Designing a minibinder against Immunity protein 35 from Actinocorallia

The site on Immunity protein 35, from a polymorphic toxin system of Actinocorallia, mixes small and hydrophobic strand residues with charged side chains on nearby helices and loops. The chemical problem is to cover the nonpolar surface without leaving polar groups stranded. All structures here are predicted, and every outcome is inferred from them rather than measured.

Target sequence: MTTTIDNDLLARQELMDELHHLLQERGMNVRLRRHPSGIPKLKVRSGTWTETVQCAGAEGVYAFVTAHGRLLGSGDELRTVADIVQFMATRRQR

Starting binder, the first parent sequence: EEEEEEEGERAKRIIRYLRFLLRRLKNKKISKEDAKEILKKLDDFAEFAPKFDAYVNNSKDGNSYARRLLRNFVRLQITVFLKLREILKK

Here is the predicted structure of the unmutated complex.
């Protein structure tokens, strides 16, 4: 196997772990779920609002997207992505 | 059933469209109205992104071409997205 494929899987996992941590630090209700396909999903809840965040990409280029087709940002912008998720969740808490 | 759901071919079509959009965004001023329309189309591409990612990662071929295609697909989406967000923030 080429190490490039393994590096991609590891990189996306690390990015998702970091986003998970950032959202937990903000007091948000988040859970990191692993599916049989091996692609992790981050579940975000705020009241009755729920969202699933995924990380897609390869070879050092990764993006966070939602299950509803919203591009949240680059894997290089974790704080910005966390800000957007928090903003979305805060609007729903009103 | 047909084998017409080749995710790689859909990704290639989206990449070509994104390259066209990026050239127009670099060379031409785009109104906020046009930027909103383009942003909605990017949502369709973003919805496809995890499907294509799963396709590439579940392929047992170890195909470096497919990984490069995924990289370009994601890179172009990010580039166009950021440009549109700049236009809409002003």
């Amino acid at each position: 196997m080429t190490t490039t494929i393994d590096n991609d899987l590891l990189a996306r996992q690390e990015l998702m772990d970091e986003l998970h941590h950032l959202l937990q630090e903000r007091g948000m209700n988040v859970r990191l779920r692993r599916h049989p396909s091996g692609i992790p999903k981050l579940k975000v809840r705020s009241g009755t609002w729920t969202e699933t965040v995924q990380c897609a990409g390869a070879e050092g280029v990764y993006a966070f997207v939602t299950a509803h087709g919203r591009l949240l940002g680059s894997g290089d912008e974790l704080r910005t992505v966390a800000d957007i998720v928090q903003f979305m969740a805060t609007r729903r808490q009103r | 059933e047909e084998e017409e759901e080749e995710e790689g071919e859909r990704a290639k079509r989206i990449i070509r469209y994104l390259r066209f959009l990026l050239r127009r965004l670099k060379n031409k001023k785009i109104s906020k109205e046009d930027a909103k329309e383009i942003l909605k189309k990017l949502d369709d591409f973003a919805e496809f992104a995890p499907k294509f990612d799963a396709y590439v990662n579940n392929s047992k071929d170890g195909n470096s071409y497919a990984r490069r295609l995924l990289r370009n697909f994601v890179r172009l989406q990010i580039t166009v997205f950021l440009k549109l967000r700049e236009i809409l923030k002003k």

Each candidate carries replacements in the binder and is compared with the parent sequence, the best design so far.

1. Binder Asp53 forms a salt bridge with target Arg12, rests on Ala56 and hydrogen-bonds to the Gly57 backbone, while binder Arg71 lies against target Ala58, Glu59 and Val61. What does Asp53Glu/Arg71Leu do? Predicted affinity is far lower. The candidate cannot be placed reliably on the target, so no contacts can be read and neither replacement can be singled out.

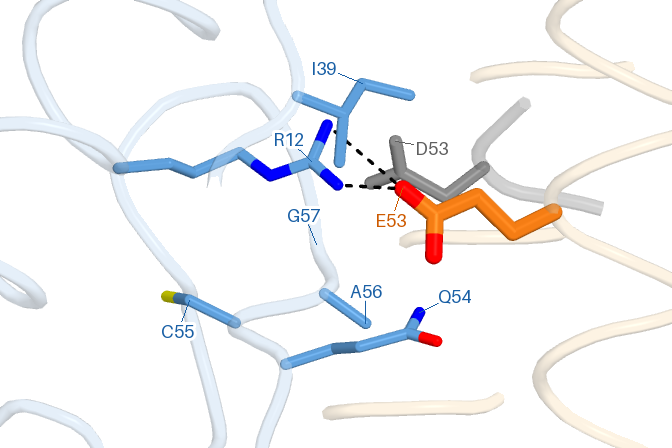
Asp53Glu near target Arg12, Ala56 and Gly57, with the old side chain gray, the new one orange and target residues blue. Only one of the repeated predictions is pictured each time, with dashes for its possible hydrogen bonds; the text counts only contacts that most of the models share.

2. How does Asp53Met/Phe81Trp fare, changing that same aspartate and a ring that touches target Leu71? It ranks far worse. Met53 meets target Arg12, Ile39, Cys55 and Ala56, and Trp81 spreads over Leu71, Leu72, Gly73 and Ile84. The added packing may not repay the lost salt bridge and hydrogen bond, though the tryptophan could also contribute.

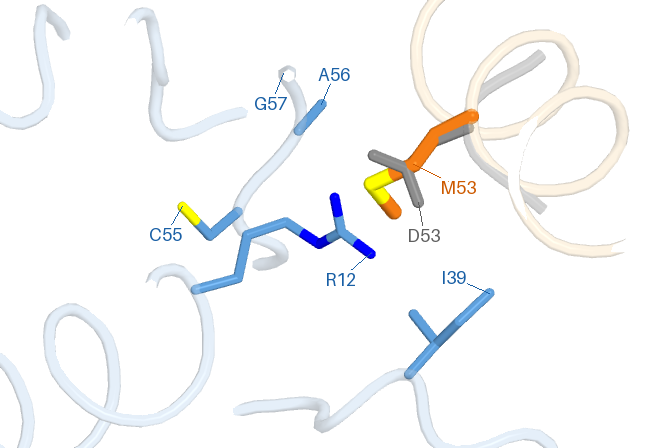
Asp53Met with target Arg12, Ile39, Cys55 and Ala56.

3. Binder Gly62, in a loop, grazes target Ile5, and binder Arg67 touches target Thr4 and Ile5 and pairs with Glu59. What follows from Gly62Ile/Arg67Ser? The candidate is inferior by the score. Ile62 still only grazes Ile5, and Ser67 makes just a hydrogen bond to Glu59. Lost reach and charge, or a less flexible loop, could be responsible.

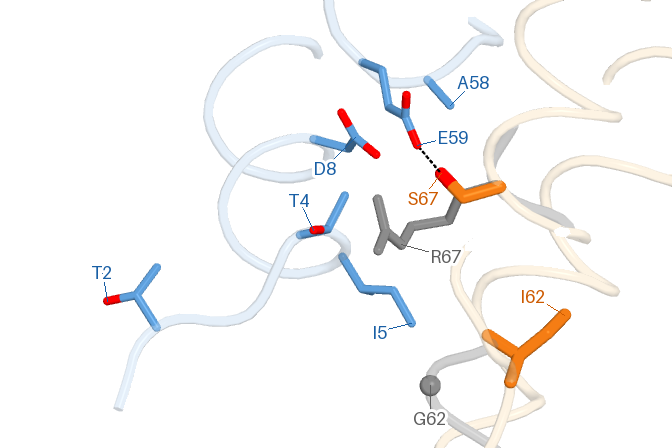
Arg67Ser and Gly62Ile with target Thr4, Ile5 and Glu59.

4. Binder Arg75, in helix 3, only brushes target Val61. What is the effect of Arg75Val? It is computed to be unfavorable. Val75 does pack against Val61, so the contacts do not explain the loss. Valine branches at its beta carbon, which may suit the helix poorly.

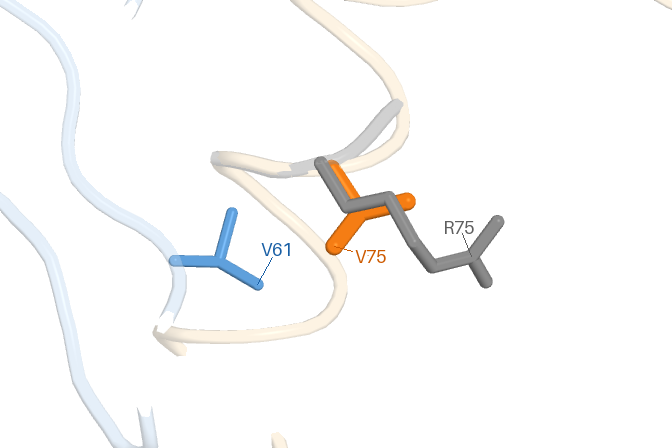
Arg75Val beside target Val61.

5. Binder Pro50, in helix 2, sits against target Gln54 and Val65, while loop residue Asn63 has no lasting target contact. How does Pro50Leu/Asn63Gln compare? Predicted affinity is higher, and this becomes the parent sequence. Leu50 keeps both contacts and adds target Ala67, while Gln63 stays uninvolved. Leucine's greater reach and better fit to a helix are plausible causes, but neither replacement is tested alone.

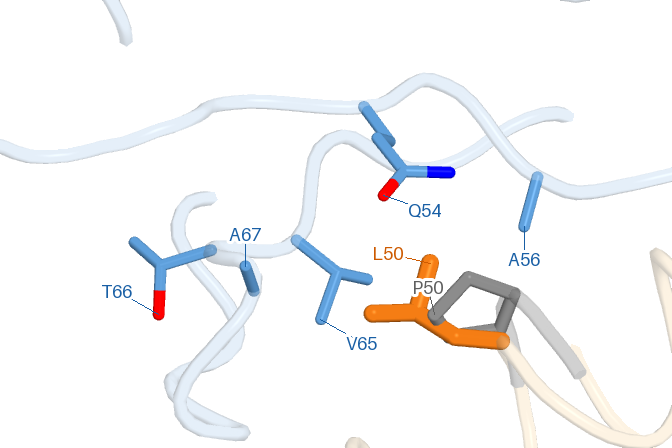
Pro50Leu with target Gln54, Val65 and Ala67.

6. Binder Leu50 covers target Gln54, Val65 and Ala67. Binder Arg67 now hydrogen-bonds to target Thr4, touches Ile5 and Ala58, and pairs with Asp8. Where does Leu50Ala/Arg67Ser rank? It ranks far worse. Ala50 hardly reaches Gln54 and Val65, and Ser67 is left with a hydrogen bond to Glu59. Both shortened side chains probably cost something, in unknown shares.

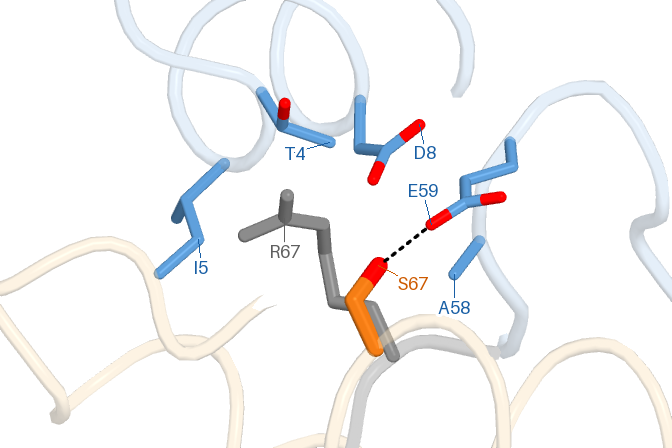
Arg67Ser with target Thr4, Ile5, Asp8 and Glu59.

7. In this parent sequence, binder Asp43 forms a salt bridge with target Arg70, and binder Ala46 lies on target Gly69 and Leu71. What comes of Asp43Ala/Ala46Ile? The pair is computed to be unfavorable. Ile46 adds target Val65, but Ala43 merely skims Gly69. The missing salt bridge may outweigh the new packing, or isoleucine may fit awkwardly.

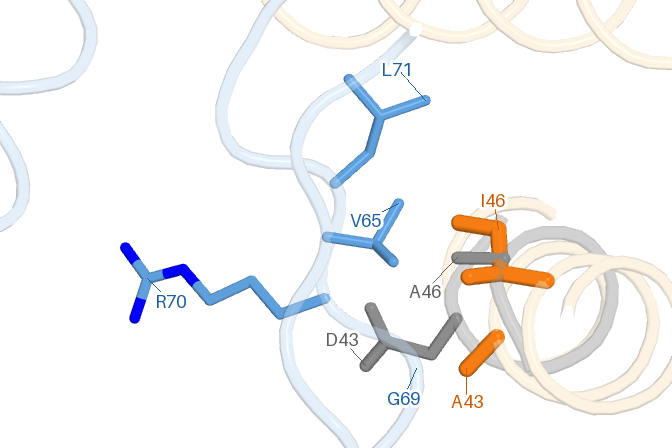
Ala46Ile and Asp43Ala with target Val65, Gly69, Arg70 and Leu71.

8. Binder Ile78 rests on target Ala63 and Ser74. Does Ile78Leu make a difference? Predicted affinity is essentially unchanged, and the parent sequence stays. Leu78 retains both partners and adds target Leu71 and Gly73, suggesting that either hydrophobic shape serves here.

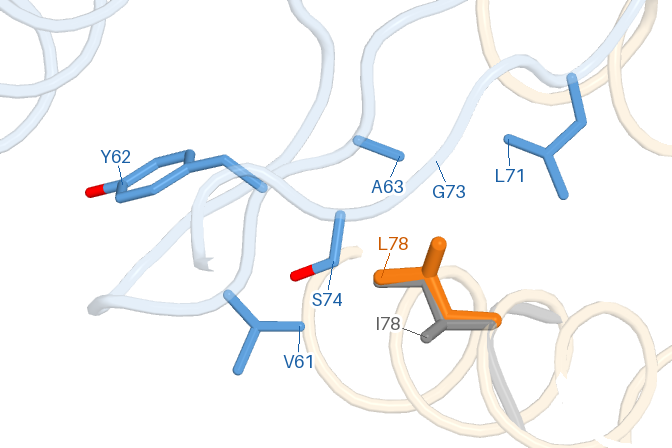
Ile78Leu with target Ala63, Leu71, Gly73 and Ser74.

9. Binder Arg67 engages target Thr4, Ile5, Asp8 and Ala58, and binder Val74 sits on target Val61 and Tyr62. What happens with Arg67Pro/Val74Ala? The candidate is far inferior by the score. Pro67 has only faint contact with Ile5, Ala58 and Glu59, and Ala74 keeps Val61 alone. Lost charge, thinner packing and a proline within helix 3 could all contribute.

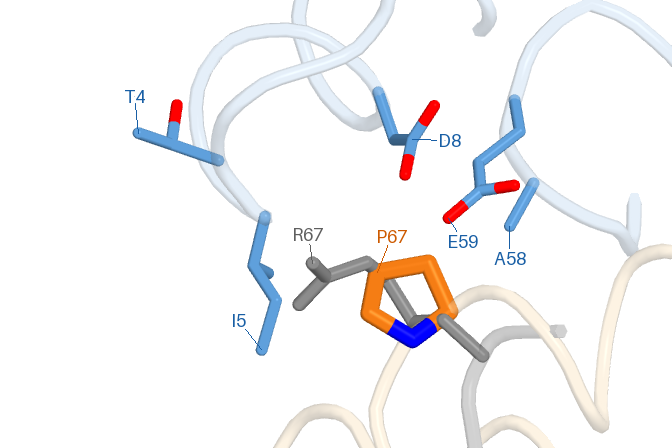
Arg67Pro with target Thr4, Ile5, Asp8, Ala58 and Glu59.

10. How does Arg67Lys compare, given the arginine's packing, its hydrogen bond to target Thr4 and its salt bridge with Asp8? It ranks about level and is not retained. Lys67 gives up the packing and hydrogen bond but pairs with target Asp6 and Asp8. A long, positive side chain may therefore matter more than arginine's particular contacts.

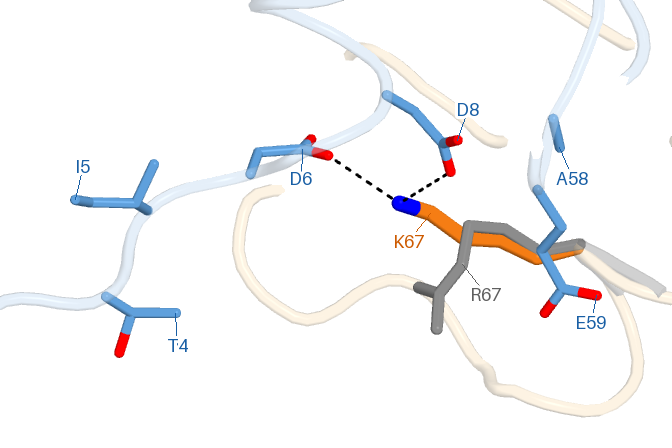
Arg67Lys with target Thr4, Asp6 and Asp8.

11. Binder Gln77, in helix 3, leans on target Leu71. What does Gln77Leu bring? The candidate is superior by the score and becomes the parent sequence. Leu77 touches the same residue, while binder Asp43 gains contact with target Gly69, and binder Ala46 with target Val65. A hydrocarbon side chain probably suits Leu71 better than a polar amide does.

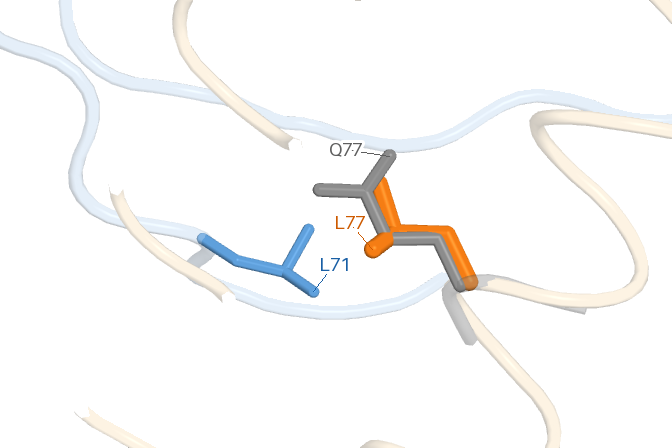
Gln77Leu beside target Leu71.

12. Binder Ala46 now touches target Val65 and Leu71. How does Ala46Val fare? It is computed to be about neutral, so alanine stays. Val46 trades Leu71 for Gly69, while binder Asp43 loses target Gly69 and binder Leu77 loses target Leu71. The extra bulk seems to rearrange the packing without improving it.

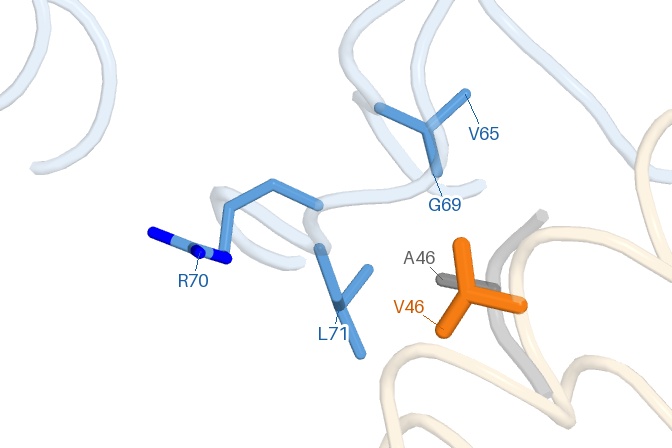
Ala46Val with target Val65, Gly69 and Leu71.

13. Binder Asp53 still engages target Arg12, Ala56 and the Gly57 backbone. What does Asp53Glu do alone? Predicted affinity is lower. Glu53 keeps the salt bridge and the Ala56 contact but loses the backbone hydrogen bond. Binder Asn57 also loses its bond to Arg12, and binder Ala46 and Leu50 shed some packing, although binder Arg67 gains a bond to the target Thr4 backbone. The extra methylene probably upsets a closely spaced polar network.

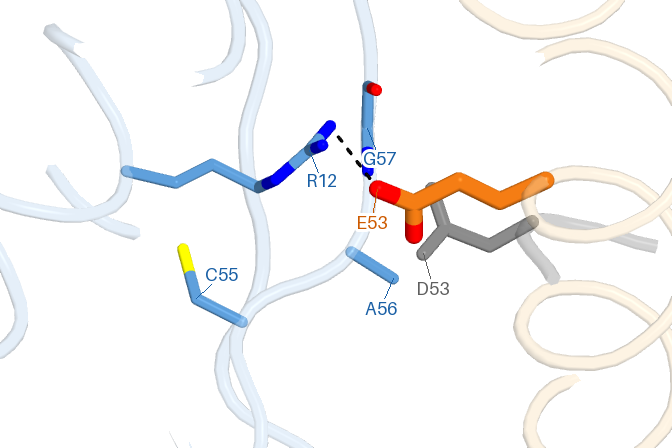
Asp53Glu with target Arg12, Ala56 and Gly57.

14. What about Asp53Glu/Arg75Ile, which alters that aspartate along with the arginine brushing target Val61? It ranks far worse than the parent sequence. Glu53 again pairs with target Arg12 but misses the Gly57 backbone, and Ile75 packs against Val61. The drop exceeds that of Asp53Glu alone, so isoleucine appears to add a cost, perhaps because it is beta-branched like valine.

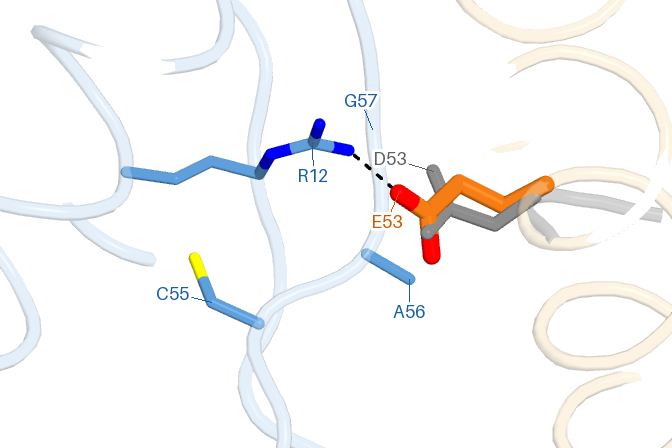
Asp53Glu with target Arg12, Cys55, Ala56 and Gly57.

15. Binder Val74 now covers target Gly57, Val61, Tyr62 and Ala63. What is the effect of Val74Ile? The two are comparable by the score, and valine stays. Ile74 touches only Val61 and Tyr62, and binder Asp43 and Ala46 lose target Gly69 and Val65, respectively. The larger side chain seems tolerated without adding useful packing.

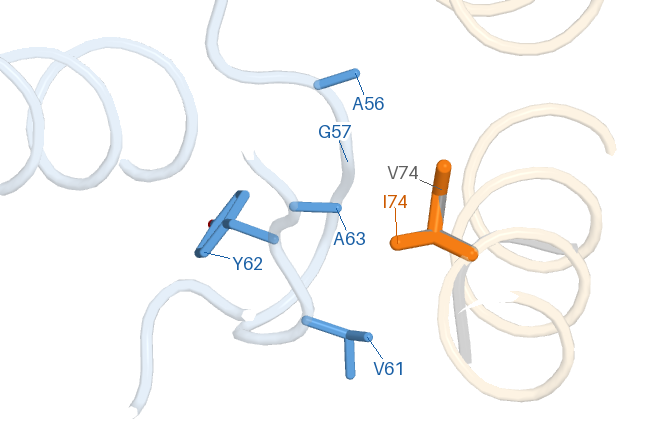
Val74Ile with target Gly57, Val61, Tyr62 and Ala63.

16. Binder Arg75 has only glancing contact with target Val61. How does Arg75Leu compare? Predicted affinity is about the same, and the parent sequence stands. Leu75 packs against Val61, binder Arg68 gains a salt bridge with target Glu59, and binder Asp43 loses target Gly69. Valine, isoleucine and leucine all reach Val61, so leucine's milder outcome may reflect its better fit to a helix.

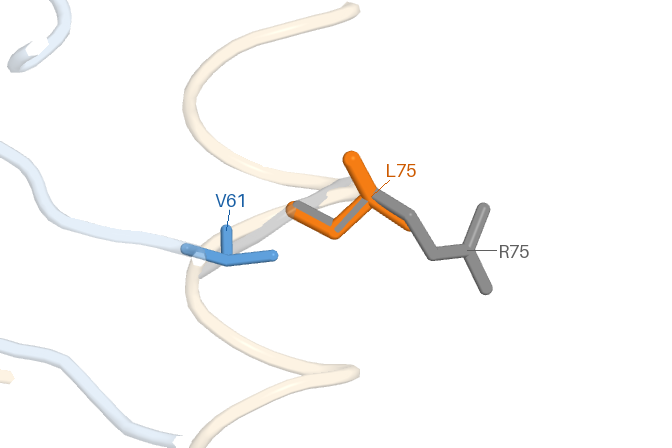
Arg75Leu beside target Val61.

The best design is candidate 11, carrying Pro50Leu/Asn63Gln/Gln77Leu. It ranks far better than the start, and its interface is predicted with confidence.

Final sequence: EEEEEEEGERAKRIIRYLRFLLRRLKNKKISKEDAKEILKKLDDFAEFALKFDAYVNNSKDGQSYARRLLRNFVRLLITVFLKLREILKK

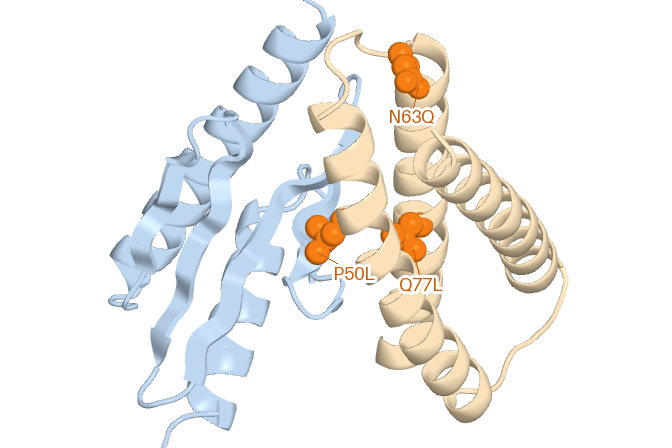
The final complex, with the target pale blue, the binder pale orange and side chains that differ from the start as orange spheres.

For this target, the predictions favor hydrophobic packing across the strands, supported by well-placed charges. On binder helix 2, they favor aspartate at 53, which reaches both target Arg12 and the Gly57 backbone, with Asn57 also bonding to Arg12. Leucine at 50 covers target Gln54, Val65 and Ala67, and alanine suffices at 46.

On binder helix 3, they favor arginine or lysine at 67 near target Asp8, valine or isoleucine at 74 over target Val61 and Tyr62, leucine at 77 against target Leu71, and isoleucine or leucine at 78 over target Ala63 and Ser74. Binder Leu70, Arg71, Phe81 and Arg85 complete the modelled interface, the arginines pairing with target Glu59 and Glu77, though none is varied alone.

The predictions argue against lengthening Asp53 or placing beta-branched residues at 75. Less certainly, since these changes come in pairs, they disfavor removing the charge at 43, 53, 67 or 71 and shrinking 50 or 74 to alanine. Added contacts alone do not reliably raise predicted affinity.